The target is a DUF4397 domain-containing protein from the Bacteroidota/Chlorobiota group.

Target sequence: MANTINVKQCDNELIILAYQGSASFELCRILSGNYNSVNVNINIYPGQFQGTLLLDGINIGLNGNYNIALAPGIYSLIGLCVDWGGPQACAFSLNGVGVSMITTGASIGLFAYTAPVTLTV

Starting nanobody sequence: QVKLQESGGGLVQPGGSLRLSCASSVPVSSIITMGWYRQAPGKQRELVAGITKSGFTYYADSVKGRFTISRDDAKNTVFLQMNSLTTEDTAVYYCNAEYVENPKLGEYWGQGTQVTVSS

The predicted pose of the binder on its target:
């Protein structure tokens, strides 16, 4: 199955963790400097996971298509949004559906997160 | 379950220094945010300093330039170096961590360590 994560807002840090049974790992981490543009598509396809996809956009805007290989199965994803100061923005969609954010209310640090969202590969 | 253990508090004269430590039962590199809060008697707990998973640090205005937070992944510990202490820094200092424990985000606290600044 083909899956896509799209990120158009990240200020400053989006961490996506993946869970499968008792196993957990960091699927991707996207860093963006204040007010930098982000337009990232991450395609997830069946294969051997090669480690966290780290996209560093601190000094330049992020724009592009990226790939993650994951073994077939059912995963739970958690998004975590971290602010380093300044504006706060963080959002992603999975297969064209925006994932709802739960605010912590913090003015800096971890300011939003998601409930687990299912990914089937 | 994340367990946090503070140490390094004590009595110090104004202008003095202390270094607090917070040891973690999970790798500190896996914690989303980790940091220090403090609470003086009759006051609300307030943020002192934090460090993110990517290593970015932030501070309350009242401690900027005097306090430094750092993380040592090999020792699995977060430190707070407190310099130029004043009586207004007297409080119980609490270590705090935000960590996802399959797949639920949790907030964890140490039991606190007393810092007293008095002549």
């Amino acid at each position: 199955m083909a899956n896509t994560i799209n990120v158009k807002q990240c200020d400053n840090e989006l961490i996506i963790l993946a869970y499968q049974g008792s196993a957990s790992f960091e699927l991707c981490r996207i860093l963006s400097g204040n007010y930098n543009s982000v337009n990232v598509n991450i395609n997830i396809y069946p294969g051997q996971f090669q480690g966290t996809l780290l996209l560093d956009g601190i000094n330049i805007g992020l724009n592009g298509n990226y790939n993650i290989a994951l073994a077939p199965g059912i995963y739970s994803l958690i998004g975590l949004c971290v602010d380093w100061g300044g504006p706060q923005a963080c959002a992603f969609s999975l297969n064209g559906v925006g994932v709802s954010m739960i605010t912590t209310g913090a003015s800096i640090g971890l300011f939003a997160y998601t409930a687990p969202v299912t990914l089937t590969v | 379950q994340v367990k946090l253990q503070e140490s390094g508090g004590g009595l110090v004269q104004p202008g003095g220094s202390l270094r607090l430590s917070c040891a973690s039962s999970v790798p500190v590199s896996s914690i989303i945010t980790m940091g220090w809060y403090r609470q003086a008697p009759g006051k609300q707990r307030e943020l002192v300093a934090g460090i993110t998973k990517s290593g970015f640090t932030y501070y309350a205005d009242s401690v900027k330039g005097r306090f430094t937070i750092s993380r040592d992944d090999a020792k699995n510990t977060v430190f707070l170096q407190m310099n130029s202490l004043t009586t207004e820094d007297t409080a119980v200092y609490y270590c705090n961590a935000e960590y996802v424990e399959n797949p639920k985000l949790g907030e964890y606290w140490g039991q606190g360590t007393q810092v007293t600044v008095s002549s």

All structures here are predicted, and every binding outcome is computed from them rather than measured.

Trial 1. With Ile32→Thr/Leu105→Phe, the binder is predicted to grip the target far worse than the starting design, the initial baseline. Ile32 in CDR1 originally rests against target Leu80 and Leu110, and Leu105 in CDR3 against target Leu110 and Tyr113. The variant has no reliable pose. Added polarity or added bulk could each disturb this hydrophobic patch.

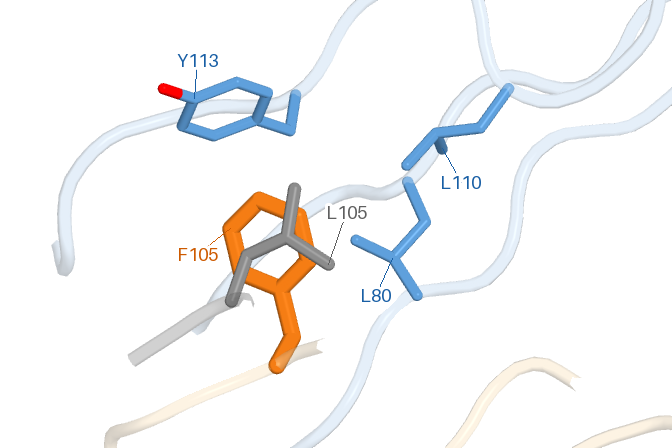
Binder Leu105→Phe, with the old side chain gray, the new one orange, and target Leu80, Leu110 and Tyr113 blue. Each close-up shows one of several predicted models, with close polar atoms joined by dashes; some don't hold up in repeat predictions, and the text doesn't count them.

Trial 2. When Tyr58→Phe/Glu98→Tyr is applied, predicted binding stays about the same. In CDR2, Phe58 keeps the tyrosine's contacts with target Ile108 and Gly109, while in CDR3, Tyr98 lies against target Leu110 as the glutamate does. The baseline is unchanged.

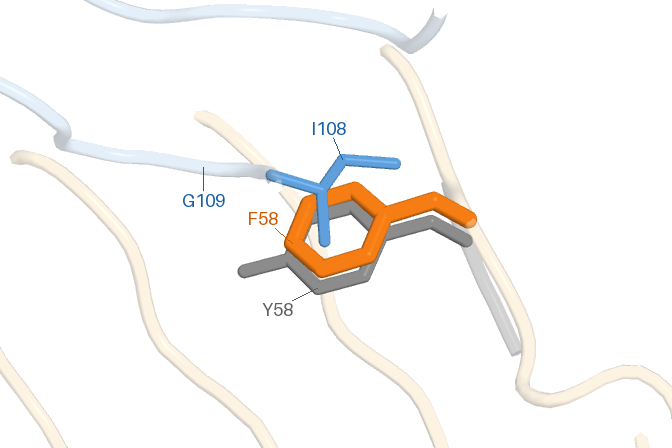
Binder Tyr58→Phe beside target Ile108 and Gly109.

Trial 3. Modelled binding after Thr33→Leu/Leu105→Met is far worse than that of the baseline. Thr33 in CDR1 normally meets target Gly109 and Leu110, and binder Leu105 shares that leucine. The variant cannot be placed with confidence. Crowding at 33 or a more flexible chain at 105 might be responsible, but the two are not separated.

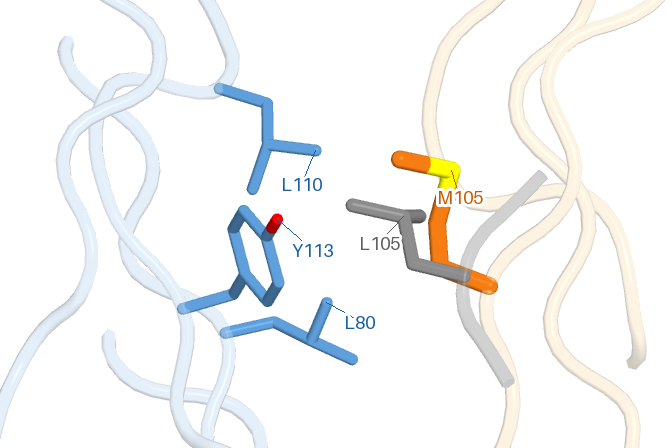
Binder Leu105→Met, laid onto the baseline pose, with target Leu80, Leu110 and Tyr113.

Trial 4. Against the baseline, Tyr58→Phe alone is predicted to make a poorer binder. The ring still meets target Ile108 and Gly109, so the contacts do not explain the cost of removing the hydroxyl. The comparison with trial 2 suggests that binder Tyr98 offsets the loss there.

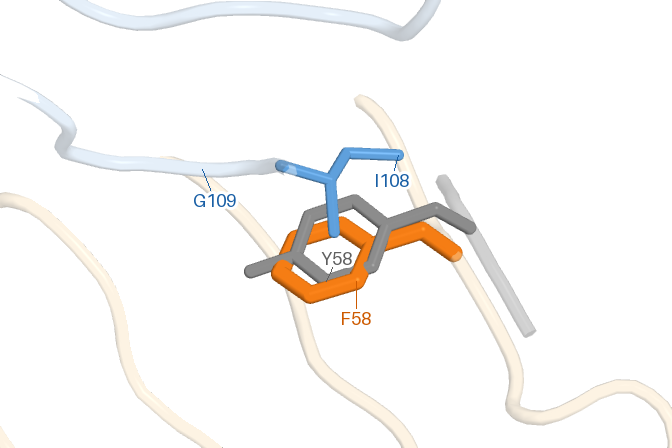
Binder Tyr58→Phe with target loop residues Ile108 and Gly109.

Trial 5. Put simply, Tyr58→Asn/Leu105→Val is expected to make the binder stick far less tightly. Asn58 keeps target Ile108 but loses Gly109, and Val105 keeps target Tyr113 but loses Leu110. Binder Thr33 also parts from target Leu110. Together, the two smaller side chains seem to loosen the hold on this target loop.

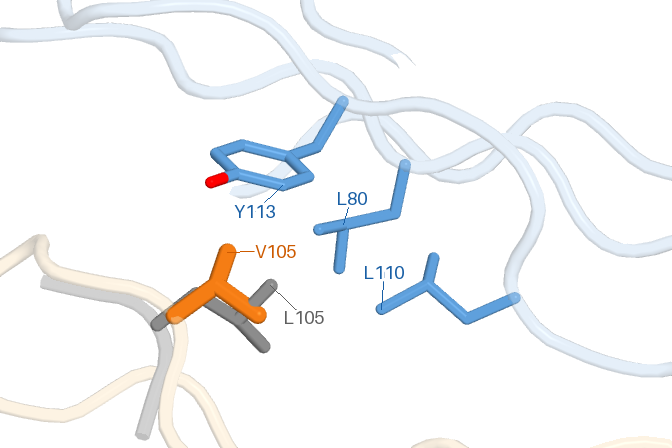
Binder Leu105→Val near target Leu80, Leu110 and Tyr113.

Trial 6. With Val100→Phe, the modelled binder appears to bind far less tightly. Val100 in CDR3 nestles among target Leu17, Tyr19 and Leu80, with a backbone hydrogen bond to Tyr19. The phenylalanine reaches target Ile78 and Tyr113 but gives up Leu17 and that bond, while binder Pro103 loses target Tyr19 and Ile78. The ring probably pushes CDR3 out of its seat.

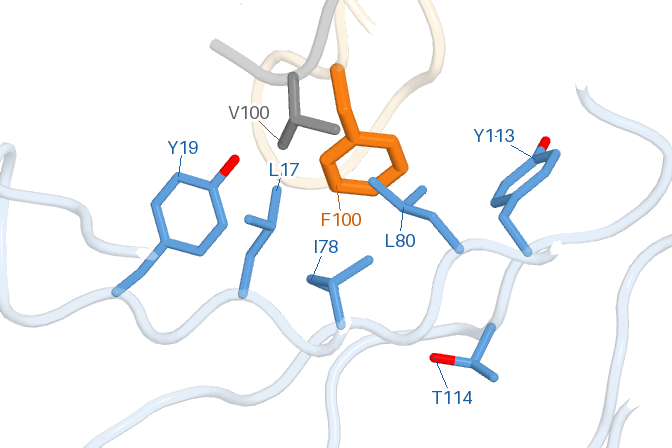
Binder Val100→Phe among target Leu17, Tyr19, Ile78, Leu80 and Tyr113.

Trial 7. With Leu105→Arg, the binder's predicted grip is far worse. Arginine retains target Tyr113 but not Leu110, which also loses contact with binder Ile32 and Thr33. This single substitution shows that position 105 is sensitive, plausibly because a long, charged side chain fits poorly in a nonpolar cluster.

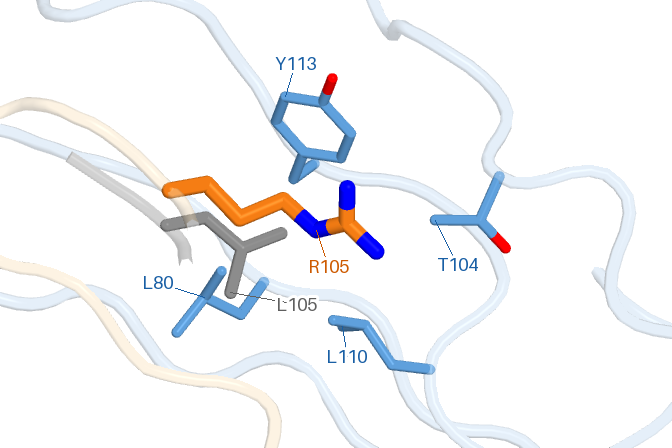
Binder Leu105→Arg with target Leu80, Thr104, Leu110 and Tyr113.

Trial 8. When Thr52→Ser is applied, contact with the target is predicted to strengthen. This CDR2 residue trades packing against target Val82 for a hydrogen bond to target Glu13. Binder Ser54 gains a backbone hydrogen bond to the same glutamate, and binder Tyr58 reaches target Trp84, although binder Ile32 and Thr33 lose target Leu110 and Gly109, respectively. Removing a methyl group may let CDR2 settle closer to its polar partner. This variant becomes the baseline.

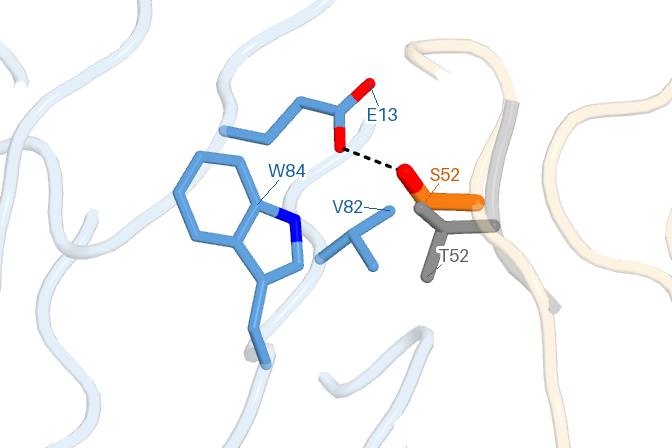
Binder Thr52→Ser beside target Glu13, Val82 and Trp84.

Trial 9. Computed binding after Leu105→Ile is far worse than that of the new baseline. Isoleucine stays against target Tyr113 but exchanges target Leu110 for Leu80. Size and hydrophobicity hardly change, so shape is the likely cause: branching closer to the backbone may keep the side chain from reaching target Leu110.

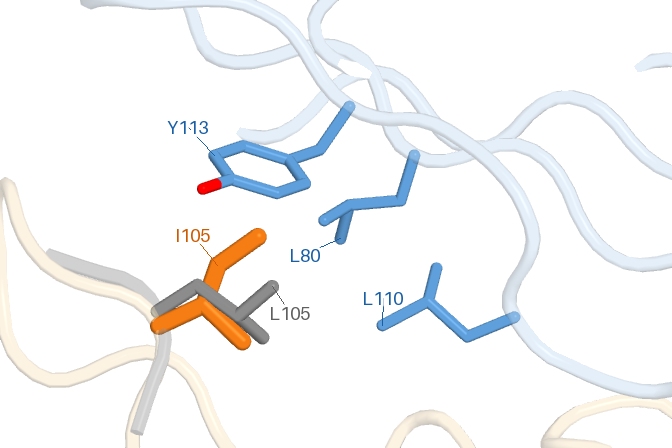
Binder Leu105→Ile among target Leu80, Leu110 and Tyr113.

Trial 10. Against the baseline, Thr57→Pro/Tyr58→Phe is predicted to make a better binder. Local contacts hardly change: residue 57 only grazes target Trp84, and the ring at 58 still meets target Trp84, Ile108 and Gly109. Farther away, binder Ile32 regains target Leu110 and binder Leu105 adds target Leu80. Proline restricts the backbone and may steady CDR2, though this trial alone cannot assign credit. Both substitutions join Ser52 in the baseline.

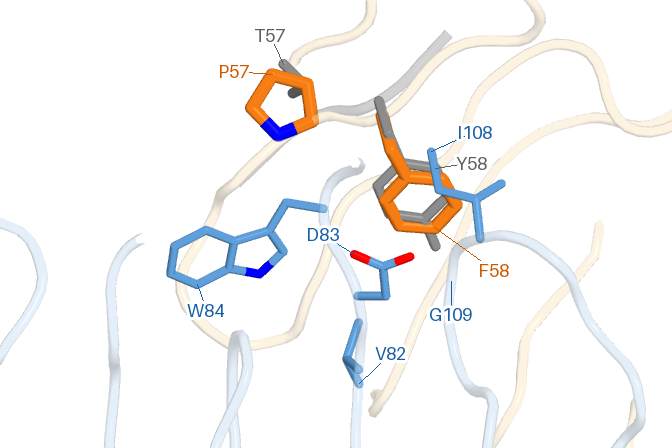
Binder Thr57→Pro/Tyr58→Phe near target Trp84, Ile108 and Gly109.

Trial 11. Ser52→Asn/Lys53→Arg is expected to make the binder stick far less tightly. In the baseline, Ser52 hydrogen-bonds to target Glu13 and Trp84. Binder Lys53 lies against target Ile15 and forms a salt bridge with target Glu26, close to the like-charged Arg29. No dependable pose emerges for the variant, perhaps because the larger side chains overfill this polar site.

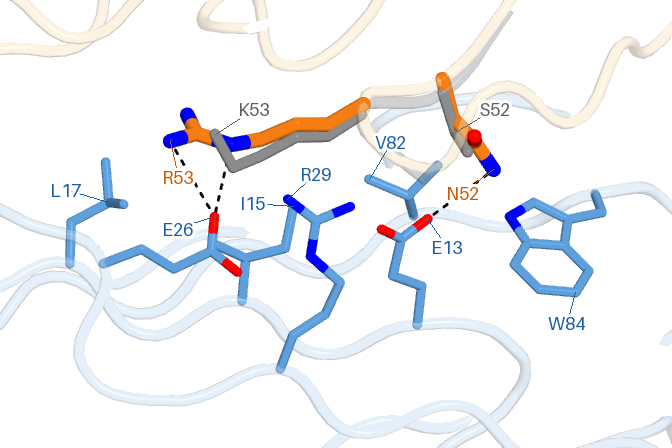
Binder Ser52→Asn/Lys53→Arg with target Glu13, Ile15, Glu26, Arg29 and Trp84.

Trial 12. With Ser52→Leu/Ser54→Arg, the binder appears in the prediction to bind far less tightly. Both serines normally hydrogen-bond to target Glu13, and Ser54 also bonds to target Arg29 and touches target Leu31. The variant's placement is uncertain, but lost hydroxyls, extra bulk and a positive charge near target Arg29 are all plausible liabilities.

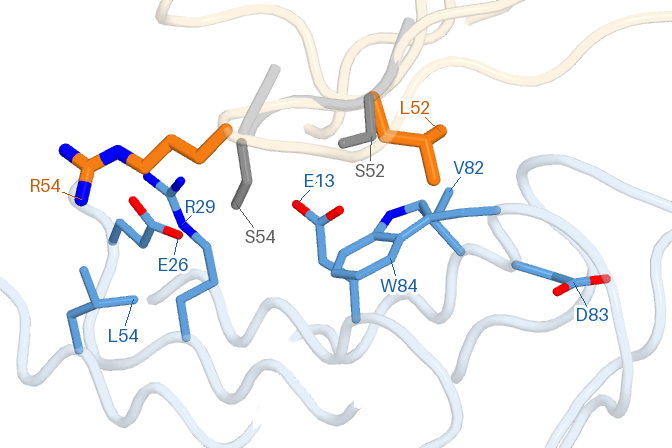
Binder Ser52→Leu/Ser54→Arg, laid onto the baseline pose, with target Glu13, Arg29 and Trp84.

Trial 13. With Phe58→Tyr, the binder is predicted to grip about the same. Either ring contacts target Trp84, Ile108 and Gly109. The hydroxyl seems to matter little in this background, unlike in trial 4, which points to binder Pro57 as the likelier source of the gain in trial 10. The baseline keeps Phe58.

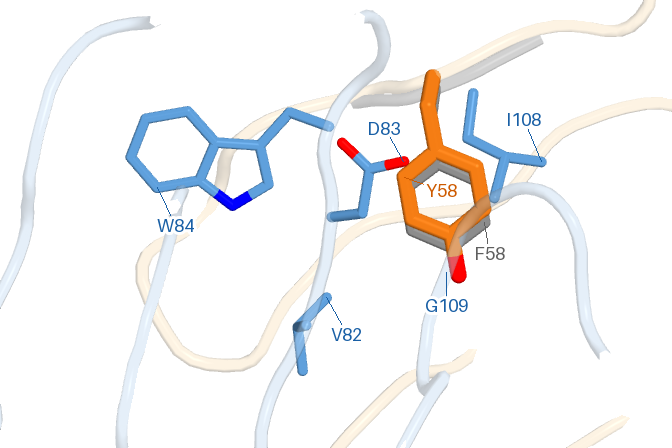
Binder Phe58→Tyr beside target Trp84, Ile108 and Gly109.

Trial 14. When Phe58→Ile/Glu98→Tyr is applied, binding is expected to weaken. Ile58 holds target Trp84 and Ile108 but loses Gly109. Binder Tyr98 maintains contact with target Leu110, while binder Ile32 loses it. Since Tyr98 is tolerated in trial 2, removal of the flat ring at 58 is the more probable cause, though it is not isolated.

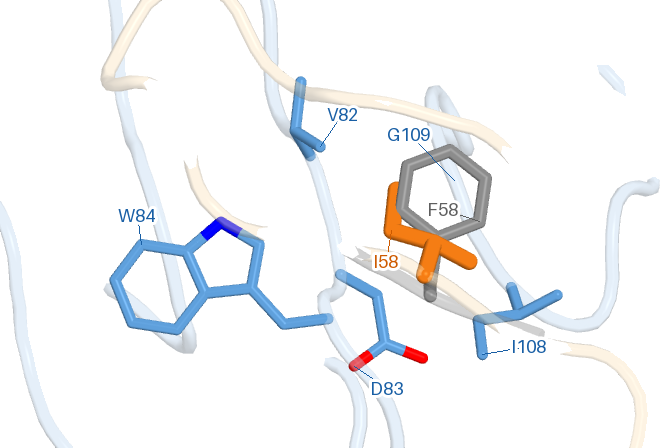
Binder Phe58→Ile with target Trp84, Ile108 and Gly109.

Trial 15. Predicted binding after Lys53→Arg/Pro103→Val is on par with that of the baseline, which stays in place. Arg53 preserves the salt bridge to target Glu26, and Val103 covers target Tyr19, Ile78 and Pro116 as proline does, although binder Leu105 loses target Leu80. Tolerance of arginine here suggests that binder Asn52 is the main problem in trial 11.

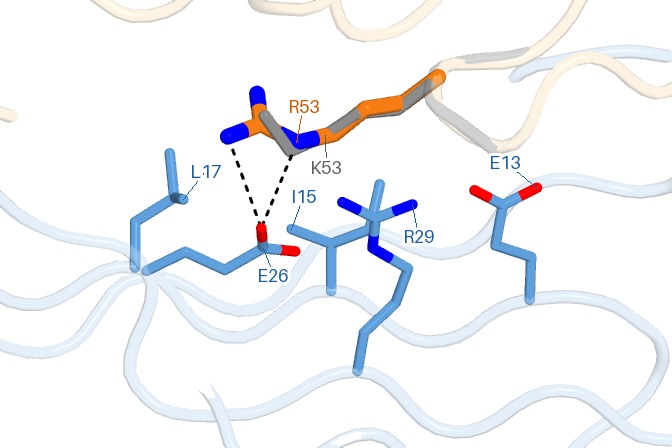
Binder Lys53→Arg near target Ile15, Glu26 and Arg29.

Trial 16. Against the baseline, Asn102→Arg/Leu105→Phe is predicted to leave a poorer binder. Residue 102 in CDR3 only brushes target Tyr19 in either form. Phe105 keeps target Leu110 and Tyr113 but loses Leu80, while binder Ile32 and Pro103 lose target Leu110 and Pro116, respectively. The bulkier ring may displace its neighbours, but the arginine could also contribute.

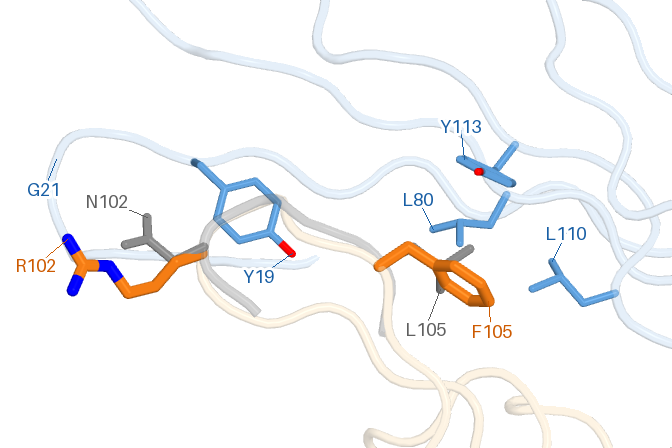
Binder Asn102→Arg/Leu105→Phe with target Tyr19, Gly21, Leu80, Leu110 and Tyr113.

The best design overall comes from trial 10 and carries Thr52→Ser/Thr57→Pro/Tyr58→Phe. It is predicted to bind far better than the start, and its interface is modelled with confidence.

Final sequence: QVKLQESGGGLVQPGGSLRLSCASSVPVSSIITMGWYRQAPGKQRELVAGISKSGFPFYADSVKGRFTISRDDAKNTVFLQMNSLTTEDTAVYYCNAEYVENPKLGEYWGQGTQVTVSS

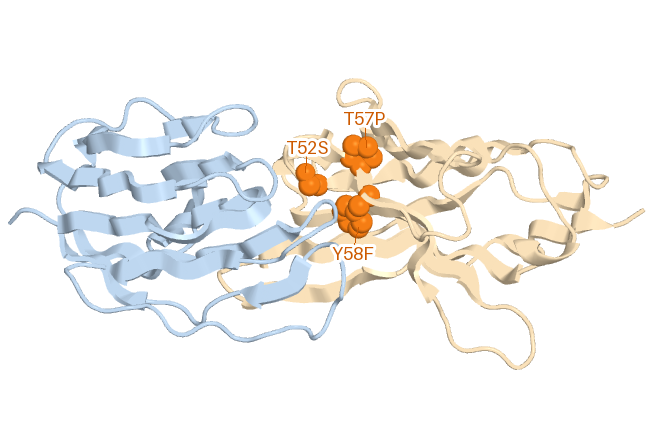
The final complex, with the target pale blue, the binder pale orange, and side chains that differ from the start as orange spheres.

For this target, the predictions favor small hydrogen-bonding residues in CDR2, with serines at binder positions 52 and 54 facing target Glu13, and lysine or arginine at 53 pairing with target Glu26. Proline at binder position 57 probably helps through loop shape. Aromatic rings suit the surface around target Trp84, which holds the binder's unvaried Phe56 and either phenylalanine or tyrosine at 58.

On the hydrophobic face, they favor closely fitted aliphatic side chains: binder Val100 against target Leu17, Tyr19 and Leu80, and binder Ile32 and Leu105 around target Leu80 and Leu110. Binder position 103 appears to accept proline or valine, whereas every variant that replaces Leu105 fares worse, even with isoleucine. The changes to avoid in the binder are a large ring at 100, charge or altered shape at 105 and, on the evidence of paired substitutions, bulk at 52 and 54 or loss of the ring at 58.